The target is an archaeal nucleotidyltransferase domain-containing protein.

Target sequence: MVRTINTNVSEFIKKVKKKLNPEKIILFGSRARDDYLEDSDYDFVIISAEFKGMHFHDRIVRVLRLMKKPFPLDVICLTPEEFKSSLNKITILREAVNEGITI

Starting nanobody, numbered sequentially along the chain: QVQLVESGGGLVQAGGSLRLSCAASGFTFSLSNMGWYRQAPGKEREFVAAISFFNDRTYYADSVKGRFTISRDNAKNTVYLQMNSLKPEDTAVYYCAVIVTMRSLSDDLYAYWGQGTQVTVSS

Modelled complex:
């Protein structure tokens, strides 16, 4: 499998790191398992204190606006406190931790 | 300020058709995954259909596949549900929702809900 860094996605990750100073970014789903189709979603959990005081959807929009060129992106945006308190309660977060790649 | 306003519900005979609309405001509609859910009296809310912000990919519950079509109009900030070949079992309050993740459509991570519109299908 090509470890080809999609330039659009790699630039998105750089912007997330710069703008949101995340404690952690986790890639999960088919892109992390390397069993994806060409148009499969990139699934991320983004953990950042910058989300404090924001409604969940506003966090998602803030992150999606960092895409220079649209791509199939699905993000879960949490504060560090929310991540710790929800980890054992929400199945999708356990999938991300157990099978994901920390970026 | 987020508002989701459903309309288009009503009473219809079995075999008939209805088109639901959900007018959205107060958020960036074109970057949002949107969905329809329904709740019949005495039952739990269930997923009906979803549409992704990316390339308008669509997803359907098995019970409605082939009969219902979800679509969106980003210029009008509106999501639609075309319901054909309606059955009495489709009787429910239908809710428009903003979906947090397409990976878990029955998850409890919804961002916003509408107030719902009643659909009643008589035999």
């Amino acid at each position: 499998m090509v470890r080809t860094i999609n330039t659009n996605v790699s630039e998105f990750i750089k912007k997330v790191k710069k703008k949101l100073n995340p404690e952690k970014i986790i890639l999960f789903g088919s892109r992390a398992r390397d069993d994806y189709l060409e148009d499969s979603d990139y699934d991320f959990v983004i953990i950042s204190a910058e989300f404090k005081g924001m409604h969940f959807h506003d966090r998602i929009v803030r992150v999606l606006r960092l895409m220079k060129k649209p791509f199939p992106l699905d993000v879960i945006c949490l504060t560090p406190e929310e991540f710790k308190s929800s980890l054992n309660k929400i199945t999708i977060l356990r999938e991300a931790v157990n099978e994901g790649i920390t970026i | 300020q987020v508002q989701l306003v459903e309309s288009g519900g009503g009473l219809v005979q079995a075999g008939g058709s209805l088109r639901l609309s959900c007018a959205a405001s107060g958020f960036t509609f074109s970057l949002s995954n949107m969905g329809w859910y329904r709740q019949a009296p005495g039952k739990e809310r269930e997923f009906v259909a979803a549409i992704s912000f990316f390339n308008d990919r669509t997803y359907y519950a098995d019970s409605v596949k082939g009969r219902f079509t979800i679509s969106r109009d980003n210029a009008k900030n509106t999501v639609y549900l075309q319901m054909n070949s309606l059955k009495p079992e489709d009787t429910a309050v239908y809710y428009c929702a903003v979906i947090v993740t397409m990976r878990s459509l029955s998850d409890d991570l919804y961002a916003y809900w509408g107030q719902g519109t009643q659909v009643t299908v008589s035999s």

All structures and binding effects described here come from computation, not measurement.

The first candidate is L109F, in the binder's CDR3, and the modeled complex suggests that it leaves binding about the same. L109 rests against target I90. The larger phenylalanine keeps that contact and reaches I76, while binder S104 picks up target I92. The added contact brings no clear benefit, so the starting design remains the parent, the best design so far.

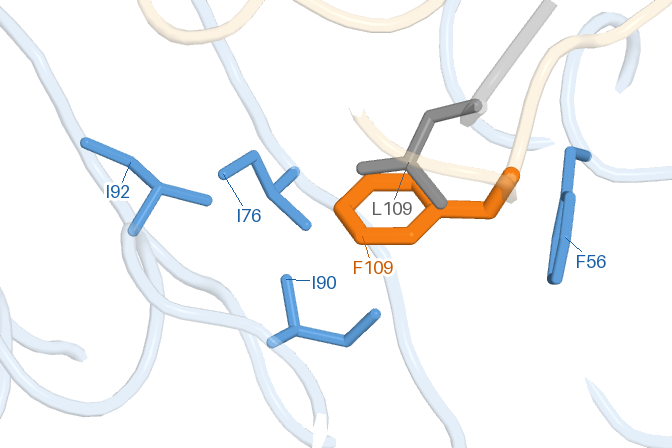
L109F near target F56, I76, I90 and I92, with the old side chain in gray, the new one in orange and target residues in blue. Here and below, any dashes link polar atoms that lie close in one sampled model; only those that persist from model to model count as bonds in the text.

Next is S32K, in CDR1, with a predicted verdict of a greatly impaired binder. The small serine hydrogen-bonds to target H57. With lysine the complex cannot be modeled reliably, so its contacts are unknown, but a long, charged side chain may be hard to accommodate here.

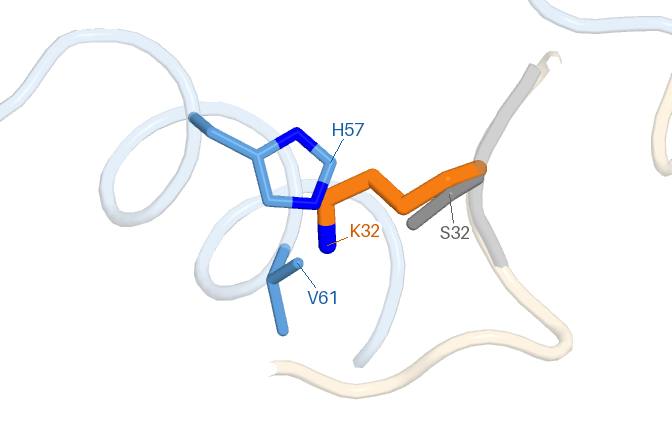
S32K laid onto the parent's pose, with target H57 and V61.

For binding to the target, F54V in CDR2 is predicted to be harmful. F54 lies against the target loop of P70, F71 and P72, and the valine candidate has no dependable pose. Aromatic rings stack well on proline, which valine probably cannot reproduce.

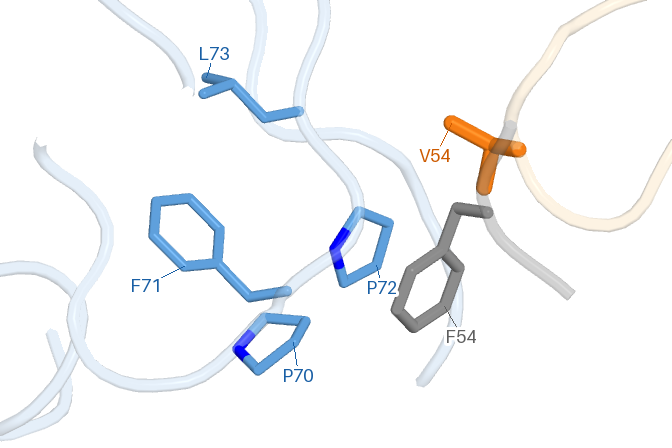
F54V beside target P70, F71, P72 and L73.

Modeling suggests that L31V, in CDR1, loosens binding relative to the parent. L31 makes a hydrophobic contact with target L64, on a helix. The candidate's placement is uncertain, though valine, shorter and branched next to the backbone, may fit this surface less well.

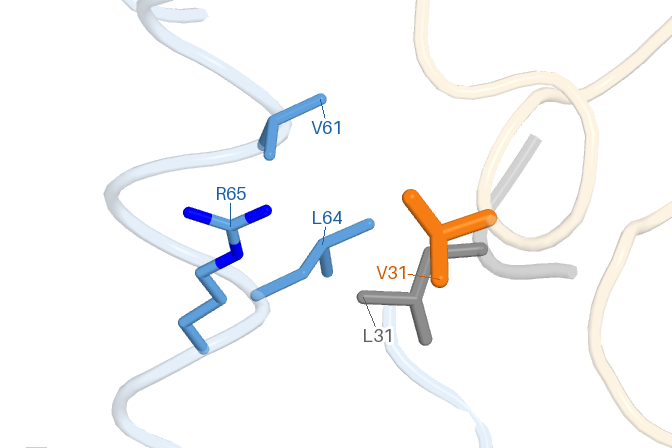
L31V with target V61, L64 and R65.

The CDR3 substitution V100L comes out as an improved binder in the prediction. V100 only grazes target I60, D74 and V75, whereas leucine settles against F56 and I60. One extra carbon seems to give the reach needed to meet this hydrophobic patch. The candidate becomes the parent.

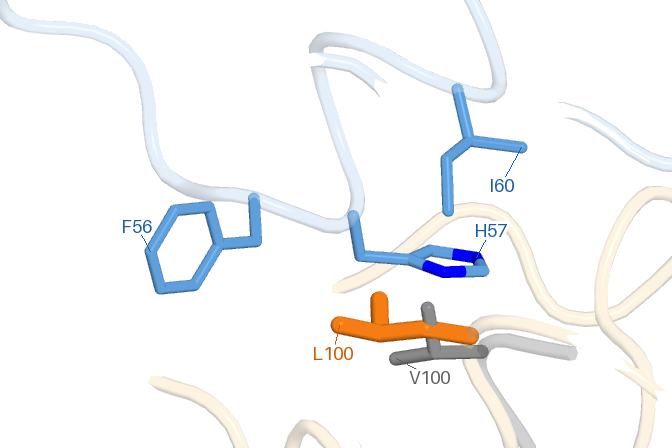
V100L with target F56, H57 and I60.

At the adjacent position, T101F is expected to be inconsequential for binding. T101 hydrogen-bonds to target D74 and touches I76. Phenylalanine gives up that bond and spreads over target F28, D43, D74, V75, I76 and I92, while binder R103 loses its contact with I92. The gains and losses may cancel, and the parent keeps threonine.

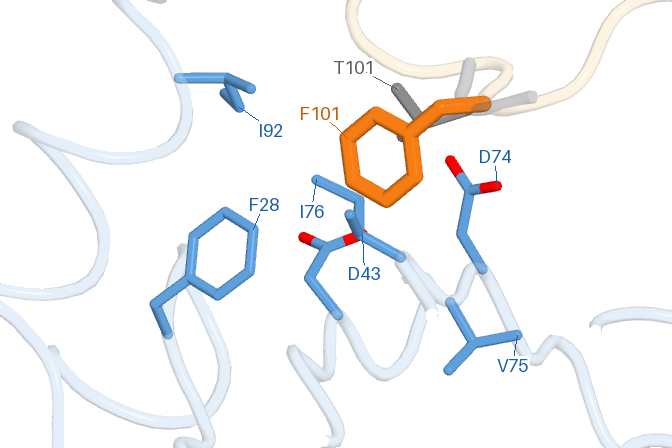
T101F among target F28, D43, D74, V75, I76 and I92.

The modeled complex suggests that F54W weakens binding. Tryptophan retains phenylalanine's contacts with target F71 and P72 but misses P70. Elsewhere, binder S32 loses its hydrogen bond to target H57, and binder V98 no longer touches that histidine. The bulkier ring may shift how the whole nanobody sits.

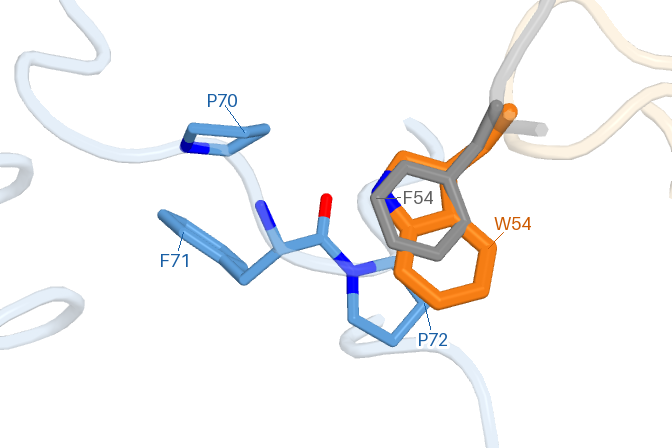
F54W against target P70, F71 and P72.

For L31P, the computed verdict is a severely impaired binder. In the current parent, L31 lies against target V61 and R65, and with proline no trustworthy pose emerges. Proline has less reach and restricts the backbone, so it may both lose the packing and distort CDR1.

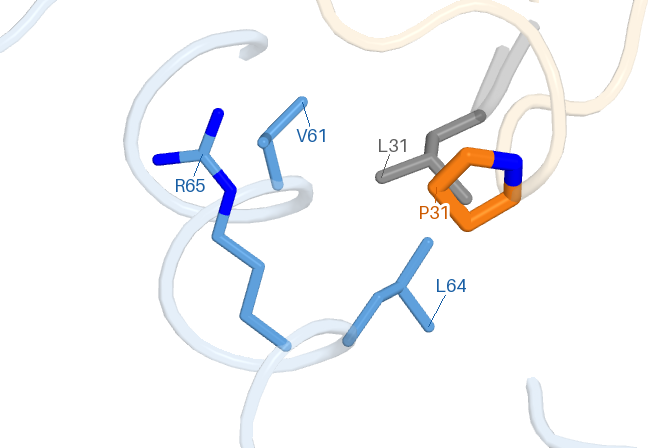
L31P with target V61, L64 and R65.

M102R, in CDR3, is predicted to be very harmful to binding. M102 hydrogen-bonds to target D74 through its backbone, which arginine could in principle also do. The candidate cannot be placed with confidence, and the contacts do not explain the loss.

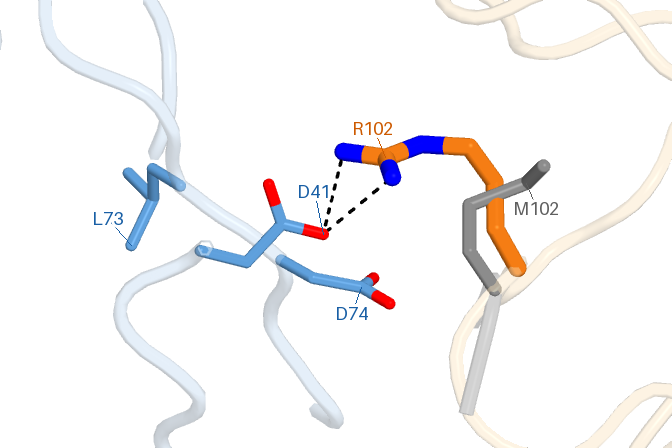
M102R near target D41, L73 and D74.

According to the model, R57Y in CDR2 loosens binding. Binder R57 forms a salt bridge with target D41 and a hydrogen bond to the backbone of D39. Tyrosine touches and hydrogen-bonds to D39 but, being neutral, cannot replace the salt bridge. This acidic loop appears to prefer a positive partner.

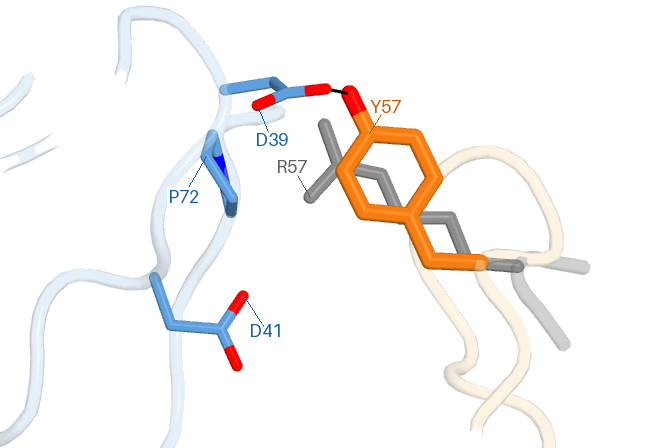
R57Y with target D39, D41 and P72.

Also in CDR2, F53W yields a predicted improvement. F53 sits against target L64 and M67. Tryptophan keeps both, extends to P70 and hydrogen-bonds to the backbone of L73, so its larger ring and its NH group probably both help. Binder L31 also gains contact with target L64, and binder R57 gains a salt bridge with D39, while binder R103 loses a backbone hydrogen bond to D74. This candidate, carrying V100L and F53W, is the new parent.

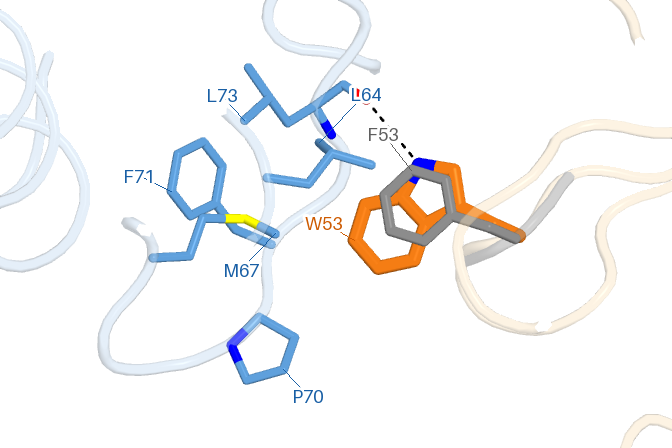
F53W with target L64, M67, P70, F71 and L73.

For binding, L31I is computed to be highly detrimental. Leucine now touches target V61, L64 and R65, and isoleucine keeps only the first two. One lost contact hardly explains so large a drop. Like valine, isoleucine branches next to the backbone, a shape this position may tolerate poorly.

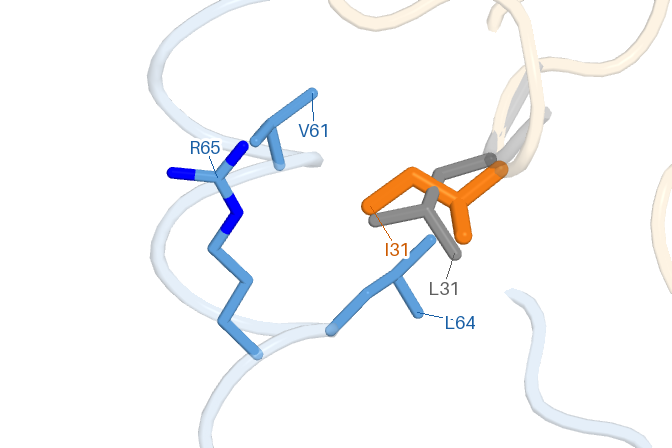
L31I with target V61, L64 and R65.

Applied to the parent containing W53, T101F makes no appreciable difference to modeled binding. The ring again trades the hydrogen bond to target D74 for broad packing from F28 to I92. Binder V2 gains contact with target H57, and binder M102 with D74. In CDR1, however, T28 and S32 lose their hydrogen bonds to target R65 and H57, and L31 leaves target L64. A closer fit in one loop seems to be paid for in another, and threonine stays.

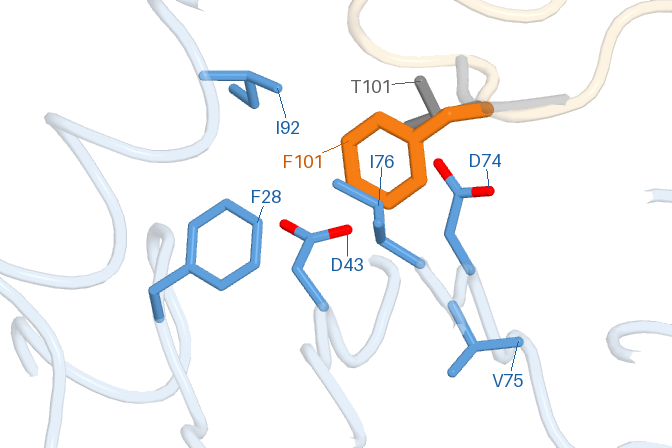
T101F with target F28, D43, D74, V75, I76 and I92.

The predicted verdict on L31F is an equivalent binder. Phenylalanine touches target V61, L64 and R65, just as leucine does. Both side chains are sizable, hydrophobic and unbranched at their first carbon, which may be what the site needs. The parent retains leucine.

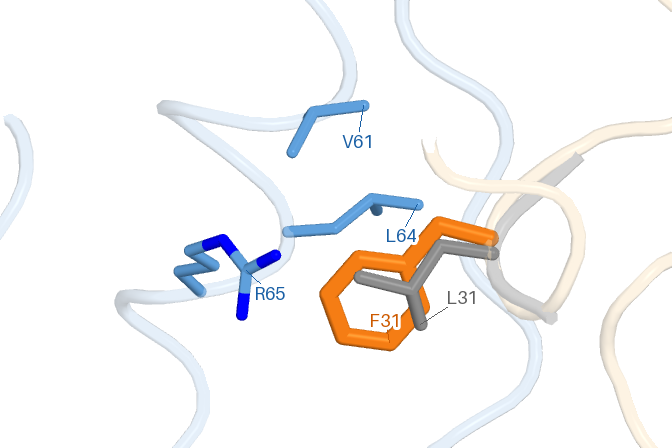
L31F against target V61, L64 and R65.

S32R is expected to do serious harm to binding. Arginine gives up serine's hydrogen bond to target H57 and lies against I60 instead. Binder L100 loses I60, binder V98 loses H57 and binder L31 loses target R65. New interactions, from binder S104 to target I92 and a hydrogen bond from binder Y112 to H57, evidently do not compensate. As with lysine, a long side chain probably crowds this spot.

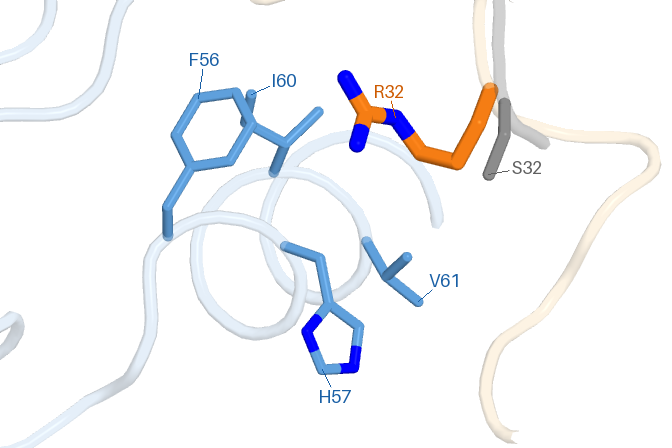
S32R among target F56, H57, I60 and V61.

The modeled complex suggests that Y110L, in CDR3, tightens binding. Y110 leans on target F56 and L78, whereas leucine makes no consistent contact with the target, and binder R57 loses its salt bridge with D39. These changes do not explain the gain, although the smaller residue might let CDR3 settle more comfortably. The candidate takes over as parent.

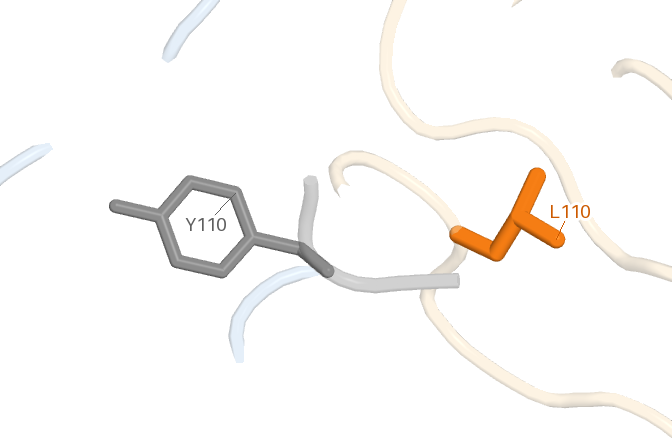
Y110L, with the previous binder laid onto the new pose and no target residue close enough to draw.

L31G is predicted to give a much poorer binder. Leucine packs against target L64 and R65, while glycine only brushes I60 and L64. Binder T28 and S32 lose their hydrogen bonds to target R65 and H57, and binder W53 loses P70. Binder V2 gains contact with H57 and binder R103 regains its backbone bond to D74. The wider losses suggest that the side chain at position 31 helps hold its neighbors in place.

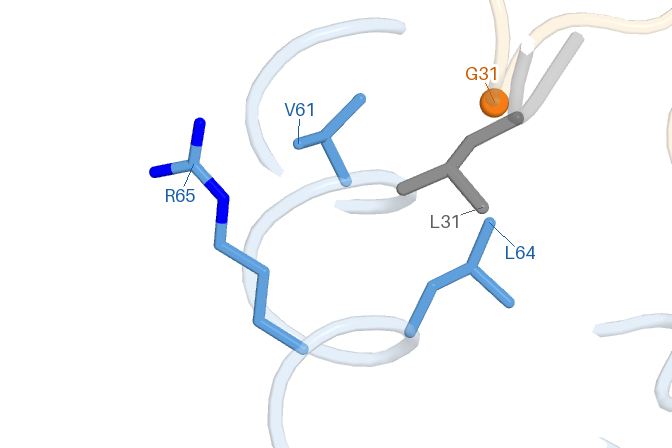
L31G with target V61, L64 and R65.

For binding to the target, Y112R in CDR3 is unfavorable in the model. The tyrosine ring rests on target H57, but arginine leaves it and only skims F56. The hydrogen bonds from binder T28 and S32 disappear, binder L31 loses target L64 while gaining V61, and binder V2 picks up H57. An aromatic ring seems a better partner for this histidine than a flexible, charged chain.

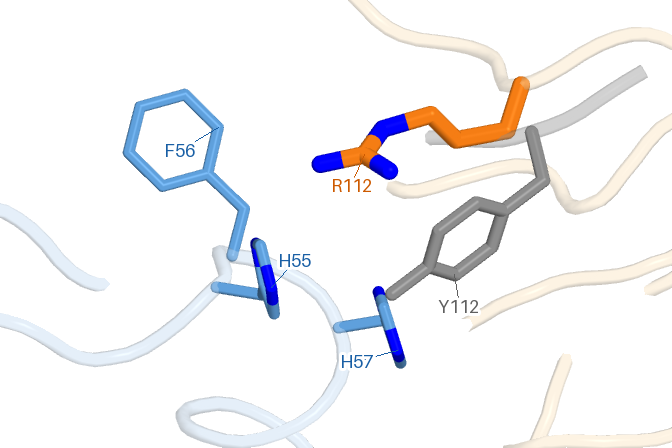
Y112R near target H55, F56 and H57.

The best design overall carries F53W, V100L and Y110L. It is predicted to bind far better than the starting nanobody, and its interface is modeled with confidence.

Final sequence: QVQLVESGGGLVQAGGSLRLSCAASGFTFSLSNMGWYRQAPGKEREFVAAISWFNDRTYYADSVKGRFTISRDNAKNTVYLQMNSLKPEDTAVYYCAVILTMRSLSDDLLAYWGQGTQVTVSS

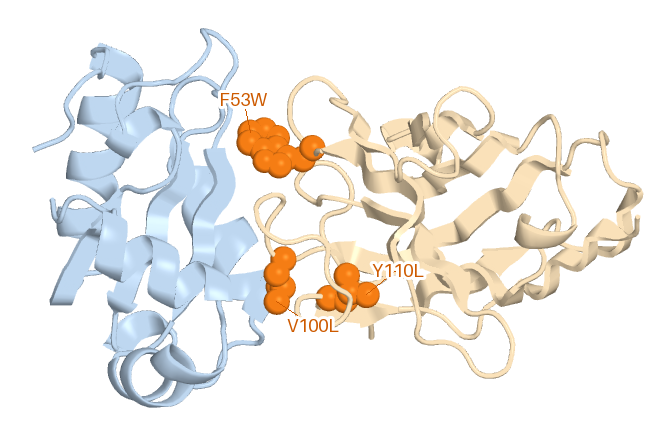
The final complex, with the target in pale blue, the binder in pale orange and the side chains that differ from the start as orange spheres.

The predictions favor a binder that covers the target's hydrophobic surface with well-fitted side chains. Binder position 100 does better with leucine, which reaches target F56 and I60. Position 53 favors tryptophan, spanning target L64, M67 and P70 and bonding to the L73 backbone. Position 54 prefers phenylalanine against the P70–P72 loop, and position 31 takes leucine or phenylalanine against the helix bearing L64 and R65. Position 110 favors leucine over tyrosine, for reasons the contacts leave open.

Target H57 is a hub, touched by binder F27, V98, A111 and Y112 and hydrogen-bonded by S32. The predictions favor keeping that serine small and position 112 aromatic, along with a positive charge at binder position 57 for target D41. The final model also retains hydrogen bonds from binder T28 to target R65 and from binder T101 and the M102 backbone to D74. Binder R103 forms salt bridges with D43 and E95 despite lying close to the like-charged target R33, though no candidate tests that position.

On these predictions, the substitutions to avoid are lysine or arginine at binder position 32, arginine at 102 or 112, tyrosine at 57, valine or tryptophan at 54, and glycine, proline, valine or isoleucine at 31. Extra contact alone is not enough, since phenylalanine at 101 or 109 touches more of the target with no clear predicted gain.